# Fitting an antibody to a Bacillaceae DNA binding protein

The surface this antibody covers is a patchwork of loops, strands and helices on a DNA binding protein from Bacillaceae. Tyrosines, isoleucines and a proline lie among polar side chains and acidic glutamates. The binder is an Fv, a pair of heavy and light variable domains.

Target sequence: MLCQRFIKDVPSYGKNSVPIGPYREVNGFPVKVKPGAQEKHIPNTPNYKQEIANGKNKSIFYGDNKTAQELLDKFAGRGATVTKNKERVDFGEPIGNYYDTVTGQYIETNRGMVHYGKDGAHIVPEKPSE

Starting Fv: VH: QVQLQESGPGLVKPSETLSLTCTVSGFSISRSDWHWVRQAPGKGLEWLGVIFKKGVTYYNTPFTSRLTISVDTSKNQFSLKLSSVTAADTAVYYCARLADNSLSHWGQGTLVTVSS VL: EIVLTQSPDFQSVTPKEKVTITCRASQSVKKNLHWYQQKPDQSPKLLIKHATELQSGIPSRFSGSGSGTDFTLTINSLEAEDAATYYCQQTNNYLFTFGQGTKLEIK

This is the structural model for those sequences.
């Protein structure tokens, strides 16, 4: 069952395009980029570099925290609920390179999993639909 | 049919900014990831950085503070700026396109000499 | 950073011989290793992608093998135009790295 919600409210933004509140919610979770979590998928950040140093392969998100917030503002709550805190979203345009752990290849995708938490949300590029 | 061509000054004074442009033909710059690679005389290849679709950049660690890669979609070009250069930055500079997770297309290269 | 170590650094070879060049990665890069040829005063040219896949337009005497950390480029029956420097490169993450290069010269 797809959860369809019209996204009408946009939070006020502070410096660097980080929302300052009040936040809209999806399933009780704030629709705000979680500090640091998105950056694990953004090259040229300390968090991404730490993931690489730990030997992890991370899908690549196209953009910065501002880009992620704009996508969350527009699309959060409009995808398919996977669990109470995970939502699969088709963003209608390429949002990154999915790392396929089976093949070891990066694959461009329009699709992401939104991970919700009490401290915010982040977008992880997901395997493109067949 | 994709072609890349580097352009810019061949001589740059120490402490100044090295600035190069790569002109892309036969392919829309907004549809790929674009890389800069350099090669000091007699030395190996050194990857400098990438600009992804949507303008996200990632730079090799030694260059994080000095390197800027940018794109001009209206001219189908992407650019490199390397600030505070020294003689160690003398190299042939290549632009390259990532396709199928490999650098399949390269420019001809341009020598930049850093000298007084 | 994933360090790629090539061997040998330099090799003088006779035409028609079989030549092997190795590349060892400091951690697994799976199949995300590529080989480039660079002739004097030319830009690099992609030979082999994904460890084993011959790039379009490259002669069949070139082949690649390996996965994980140990990789080999083979030139089966060397020709004079193969005198060049050969580089491996990994793209297992976007902090791309190259091997130091292997220079082949013709005896």
């Amino acid at each position: 069952m797809l959860c369809q919600r019209f996204i009408k409210d946009v939070p006020s933004y502070g410096k660097n395009s980080v929302p300052i509140g009040p936040y809209r919610e999806v399933n009780g979770f704030p629709v705000k980029v979680k500090p640091g979590a998105q950056e694990k998928h953004i090259p040229n950040t300390p968090n991404y570099k730490q993931e690489i140093a730990n030997g992890k392969n991370k899908s690549i998100f196209y953009g910065d925290n501002k880009t992620a917030q704009e996508l969350l503002d527009k699309f959060a709550g409009r995808g398919a609920t996977v669990t109470k805190n995970k939502e699969r979203v088709d963003f209608g345009e390429p949002i990154g390179n999915y790392y396929d752990t089976v093949t070891g290849q990066y694959i461009e995708t329009n699709r992401g999993m939104v991970h919700y938490g009490k401290d915010g949300a982040h977008i992880v590029p997901e395997k493109p639909s067949e | 049919q994709v072609q890349l061509q580097e352009s810019g000054p061949g001589l740059v004074k120490p402490s100044e900014t090295l600035s190069l442009t790569c002109t892309v033909s036969g392919f829309s710059i907004s549809r790929s990831d674009w890389h800069w690679v350099r090669q000091a005389p007699g030395k190996g290849l050194e990857w400098l950085g990438v600009i992804f679709k949507k303008g996200v950049t990632y730079y090799n660690t030694p260059f994080t503070s000095r390197l800027t890669i940018s794109v001009d979609t209206s001219k189908n070009q992407f650019s490199l700026k390397l600030s505070s250069v020294t003689a160690a930055d003398t190299a042939v500079y290549y632009c390259a396109r990532l396709a199928d997770n490999s650098l399949s297309h390269w420019g001809q290269g341009t020598l930049v000499t850093v000298s007084s | 950073e994933i360090v790629l170590t090539q061997s040998p650094d330099f090799q003088s070879v006779t035409p028609k011989e079989k030549v092997t060049i190795t590349c060892r990665a400091s951690q697994s890069v799976k199949k995300n290793l590529h080989w480039y040829q660079q002739k004097p005063d030319q830009s690099p040219k992609l030979l082999i992608k994904h460890a084993t896949e011959l790039q379009s337009g490259i002669p069949s005497r070139f082949s690649g093998s390996g996965s994980g950390t140990d990789f080999t480029l083979t030139i089966n029956s060397l020709e004079a135009e193969d005198a060049a420097t050969y580089y491996c490169q990994q793209t297992n993450n976007y902090l791309f790295t190259f091997g130091q290069g292997t220079k082949l010269e013709i005896k």

Every structure and every effect on binding here is computed, with no experiment behind it. Binder residues carry H: for heavy or L: for light, and target residues have no prefix. Numbering is sequential along each chain, rather than by an antibody scheme. Each trial makes one or more swaps in the template, the best design so far.

## The heavy chain's CDR-H2 loop and the light chain's loops

What does L:Q27V + L:N93W do? Predicted affinity falls steeply. In CDR-L1, L:Gln27 grazes Ile52 and Gly55, while L:Asn93 of CDR-L3 rests against Ile52. The variant cannot be placed reliably on the target. Tryptophan may be too bulky here, but either swap could be responsible.

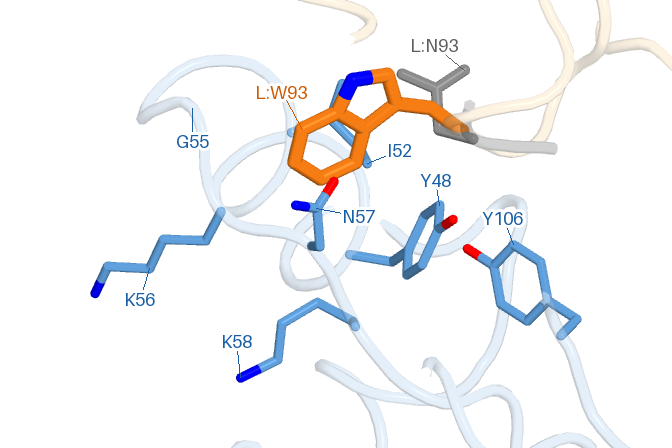
L:N93W near Ile52, Gly55 and Asn57, with the old side chain gray, the new one orange and target residues blue. Each close-up shows one of several predicted models, with close polar atoms joined by dashes; some don't hold up in repeat predictions, and the text doesn't count them.

How about H:V56N + L:N93D? This pair is far inferior by the score. H:Val56 lies against Tyr62 and Gly63, so one swap makes a nonpolar contact polar while the other puts a charge beside oily Ile52. Both could be costly, and no dependable pose emerges to tell them apart.

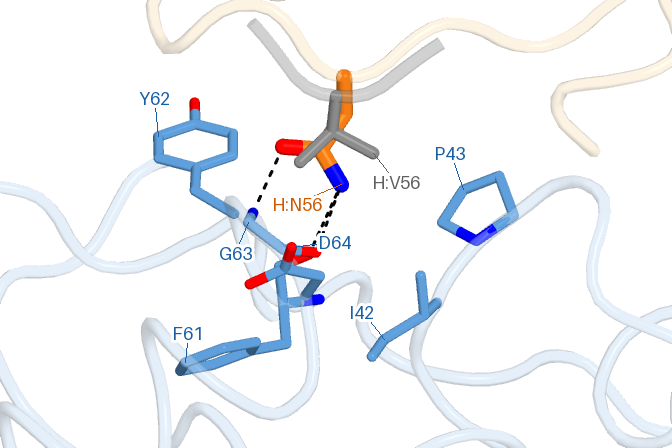
H:V56N beside Pro43, Tyr62 and Gly63.

What follows from the charge reversal H:K54D? The design is predicted to bind much more weakly. H:Lys54 leans on Tyr62 and forms a salt bridge with Glu93. The variant's placement is uncertain, but a short, negative aspartate would probably repel that glutamate.

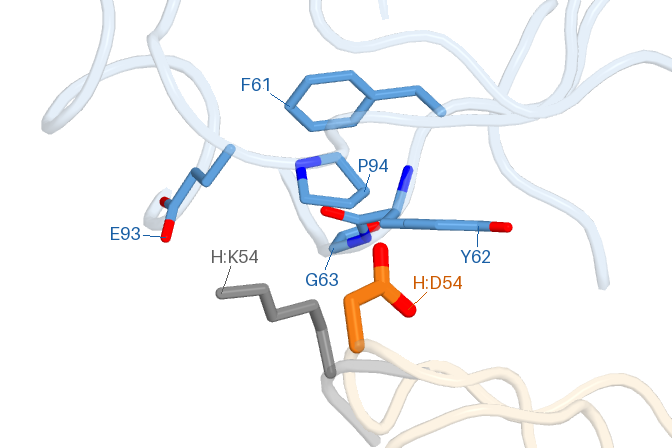
H:K54D laid onto the template's pose, near Tyr62 and Glu93.

And H:F52N? By the model, it is far less likely to bind. The ring of H:Phe52 covers Pro43 and Ile60, and without it there is no convincing pose. A small amide is presumably a poor match for this hydrophobic patch.

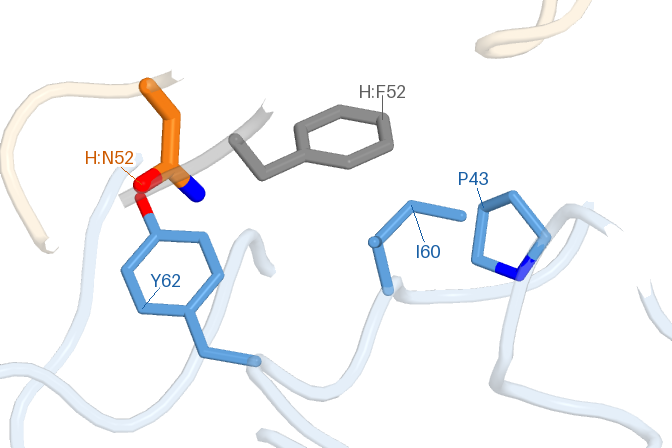
H:F52N with Pro43, Ile60 and Tyr62.

How does H:Y58L + L:N93Q fare? It is predicted to bind more tightly, and both swaps enter the template. H:Tyr58 touches Pro43, Asn44, Tyr48 and Lys49, whereas the smaller leucine keeps only Pro43 and Tyr48. Glutamine at L:93, one carbon longer than asparagine, leaves Ile52 to lie against Asn57 and hydrogen-bond with it.

Elsewhere, the backbone of H:Thr57 gains a hydrogen bond to Asn44, and H:Asn101 of CDR-H3 meets Gln105 and bonds to the backbone of Tyr106. The Fv may be seated differently, though neither swap can take sole credit.

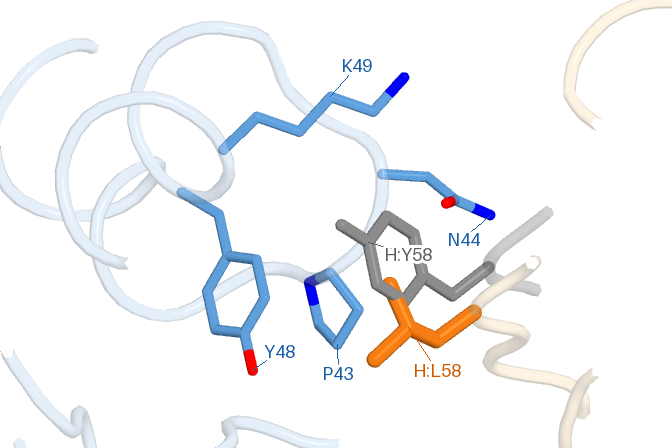
H:Y58L among Pro43, Asn44, Tyr48 and Lys49.

## Around the target's Thr101 to Gly104 turn

Does L:T91S make a difference? It is predicted to be harmless, and the template stays as it is. Threonine and serine both merely brush Gly104 and Tyr106, so the methyl group at this CDR-L3 position seems to do little.

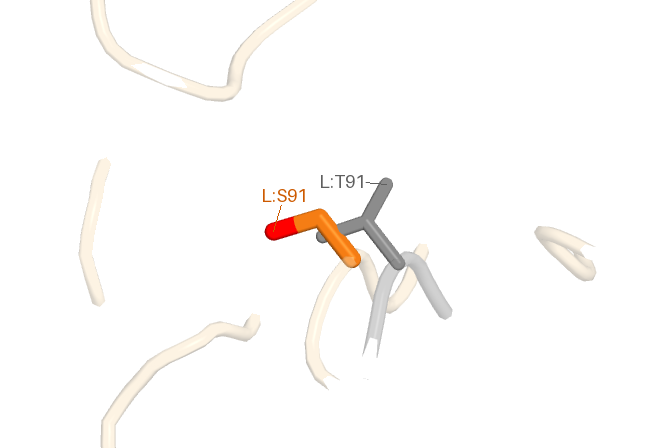
L:T91S, with no target residue close enough to draw.

What about L:K30L in CDR-L1? Predicted affinity holds about level, and lysine stays. In the template, L:Lys30 stretches along Val102, Thr103 and Gly104, while leucine reaches only Thr103. The contact of H:Val56 with Gly63 and the bond from H:Asn101 to Tyr106 also disappear, at no evident cost.

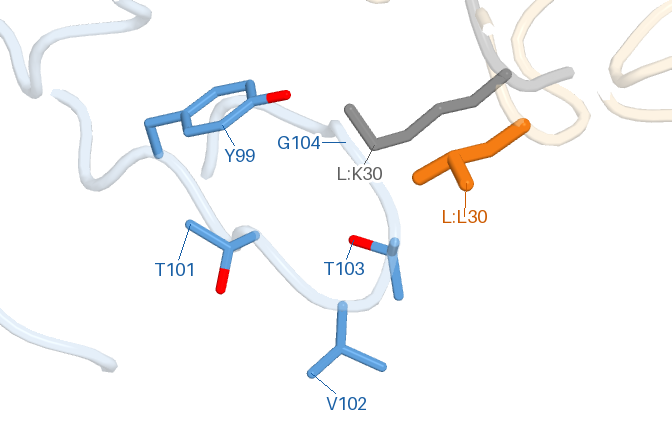
L:K30L beside Val102, Thr103 and Gly104.

What does L:K30N do at the same position? Predicted affinity falls sharply. Asparagine only skims Thr103 and Gly104. The heavy chain loses the same contacts as with leucine, so those losses cannot explain the gap. More plausibly, this turn favors the hydrocarbon surface that both lysine and leucine supply.

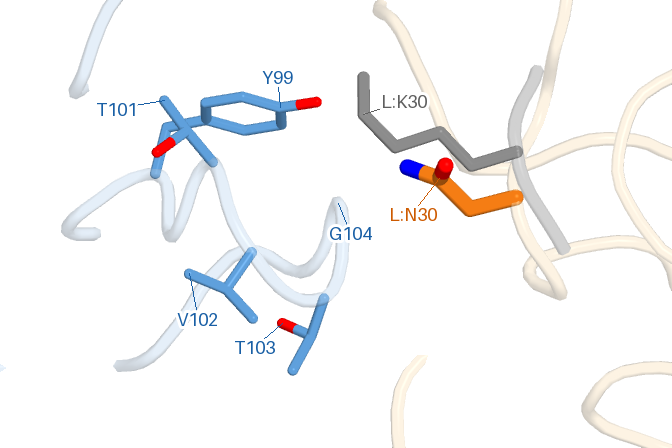
L:K30N beside Val102, Thr103 and Gly104.

How does H:K54A + L:N32D turn out? It is predicted to be very harmful, and the model finds no trustworthy pose. Alanine cannot form the salt bridge to Glu93. In CDR-L1, L:Asn32 sits on Gly104 and hydrogen-bonds to the backbone of Thr103 and Gly104, and aspartate would replace its donor group with a negative charge. Either loss might be enough.

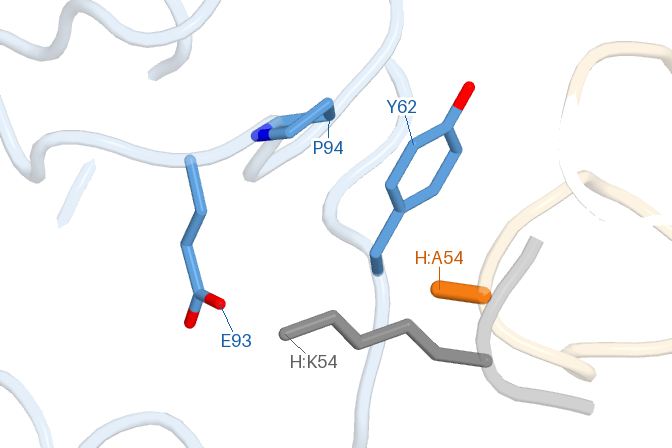
H:K54A laid onto the template's pose, near Tyr62, Glu93 and Pro94.

## The margins of the interface

What happens with L:T52S in CDR-L2? It roughly ties with the template by the score and is not kept. Neither small hydroxyl side chain makes lasting contact with the target.

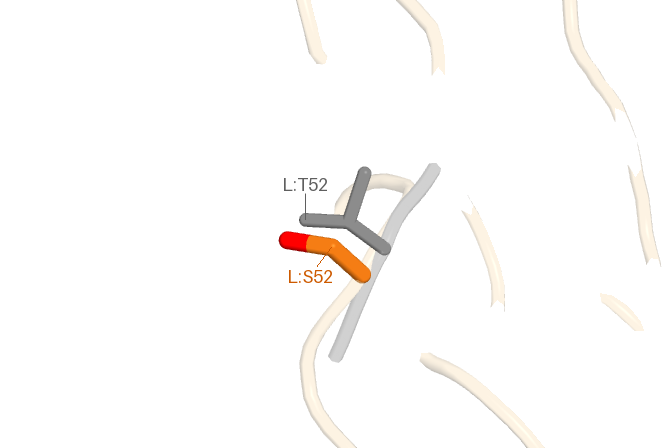
L:T52S, with no target residue near enough to show.

Does L:L95T in CDR-L3 change anything? It is about as likely to bind, by the model, so leucine stays. Threonine gives up a glancing touch on Ile52 that apparently contributes little.

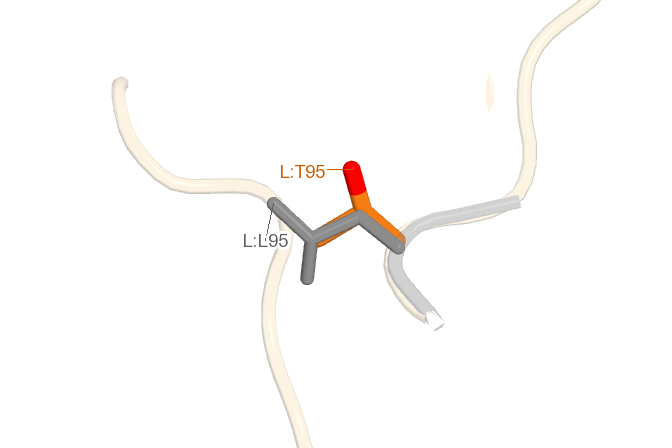
L:L95T, with the old binder laid onto the new pose and no target residue in range.

And H:L98T in CDR-H3? Predicted affinity rises, and the swap joins the template. Neither leucine nor the smaller, more polar threonine touches the target consistently. Elsewhere, L:Gln93 loses its packing against Asn57 but keeps the hydrogen bond. The contacts do not explain this gain.

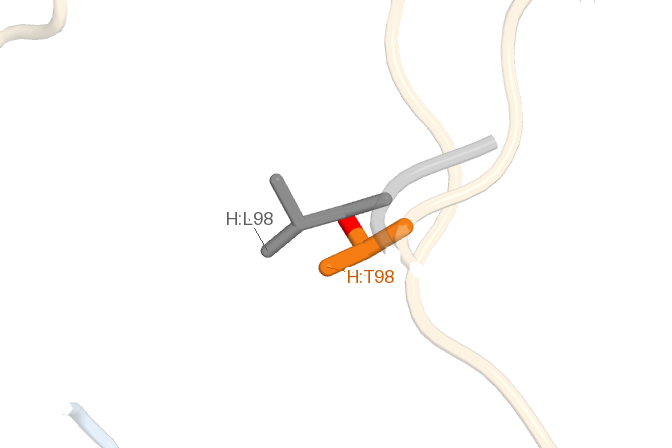
H:L98T, with no target residue close enough to draw.

## The patches at Gly104 and Pro43

What comes of L:N92F in CDR-L3? It is superior by the score and is carried forward. The hydrogen bond from this residue's backbone to Tyr99 survives, and the new ring settles against Gly104. Glycine has no side chain, so it probably offers a flat surface for an aromatic ring. Nearby, L:Lys30 trades its packing on Val102 and Thr103 for hydrogen bonds to the backbone of Thr101 and Val102.

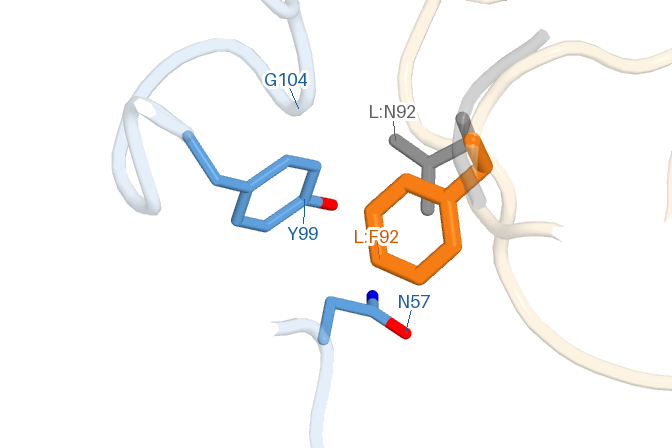
L:N92F with Asn57, Tyr99 and Gly104.

What does H:F52Y do in CDR-H2? The design is predicted to bind far more weakly, so phenylalanine stays. In this template H:Phe52 contacts Pro43, Ile60 and Tyr62, and tyrosine loses Pro43. L:Gln93 also loses its bond to Asn57, and L:Tyr94 comes away from Ile60. The added hydroxyl may shift the Fv. Together with the asparagine result, this suggests a patch that accepts polar groups poorly.

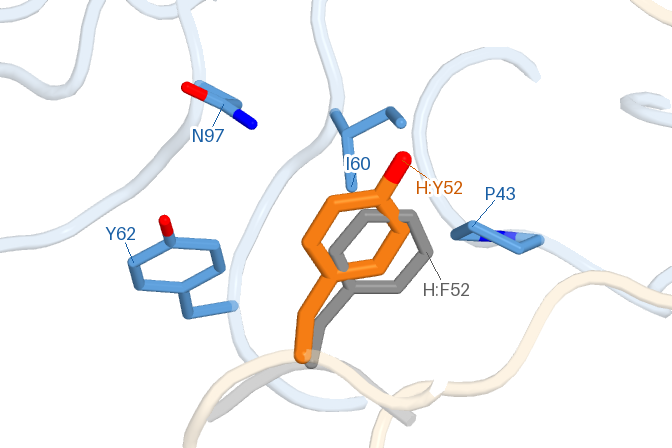
H:F52Y among Pro43, Ile60, Tyr62 and Asn97.

## The whole interface

The best design carries H:Y58L + H:L98T + L:N92F + L:N93Q. It is predicted to bind far more tightly than the starting Fv, with a confidently modelled interface.

Final Fv: VH: QVQLQESGPGLVKPSETLSLTCTVSGFSISRSDWHWVRQAPGKGLEWLGVIFKKGVTLYNTPFTSRLTISVDTSKNQFSLKLSSVTAADTAVYYCARTADNSLSHWGQGTLVTVSS VL: EIVLTQSPDFQSVTPKEKVTITCRASQSVKKNLHWYQQKPDQSPKLLIKHATELQSGIPSRFSGSGSGTDFTLTINSLEAEDAATYYCQQTFQYLFTFGQGTKLEIK

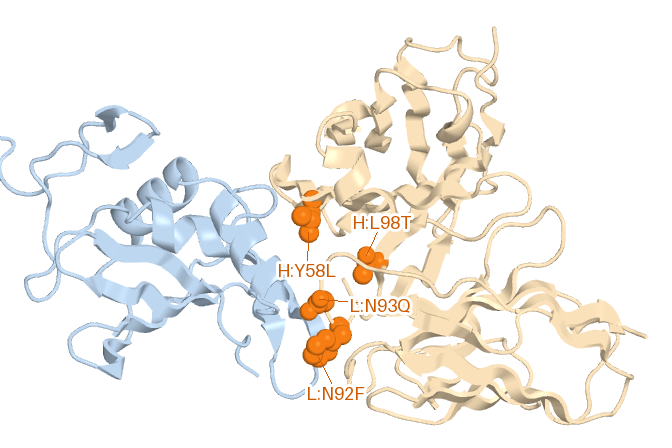
The final complex, with the target pale blue, the binder pale orange and the changed side chains as orange spheres.

On the heavy chain, the predictions favor nonpolar cover for Pro43, Tyr48, Ile60 and Tyr62, supplied by H:Phe52, H:Val56 and H:Leu58. Beside these, the long, positive H:Lys53 and H:Lys54 pair with Glu108 and Glu93, and H:Asn101 bonds to the backbone of Tyr106. Threonine is preferred to leucine at H:98, for reasons that remain unclear.

On the light chain, they favor a phenyl ring at L:92 against Gly104, and lysine or leucine over asparagine at L:30. The amides of L:Asn32 and L:Gln93 bond to the Thr103 backbone and to Asn57, though neither position is varied alone. L:Tyr94, never swapped, covers Ile60 and Tyr106.

By the model, the clearest things to avoid are polar groups at H:52, negative charge at H:54 and a short amide at L:30. Aspartate at L:32 or L:93, tryptophan at L:93 and asparagine at H:56 are also suspect, but only on the evidence of paired swaps.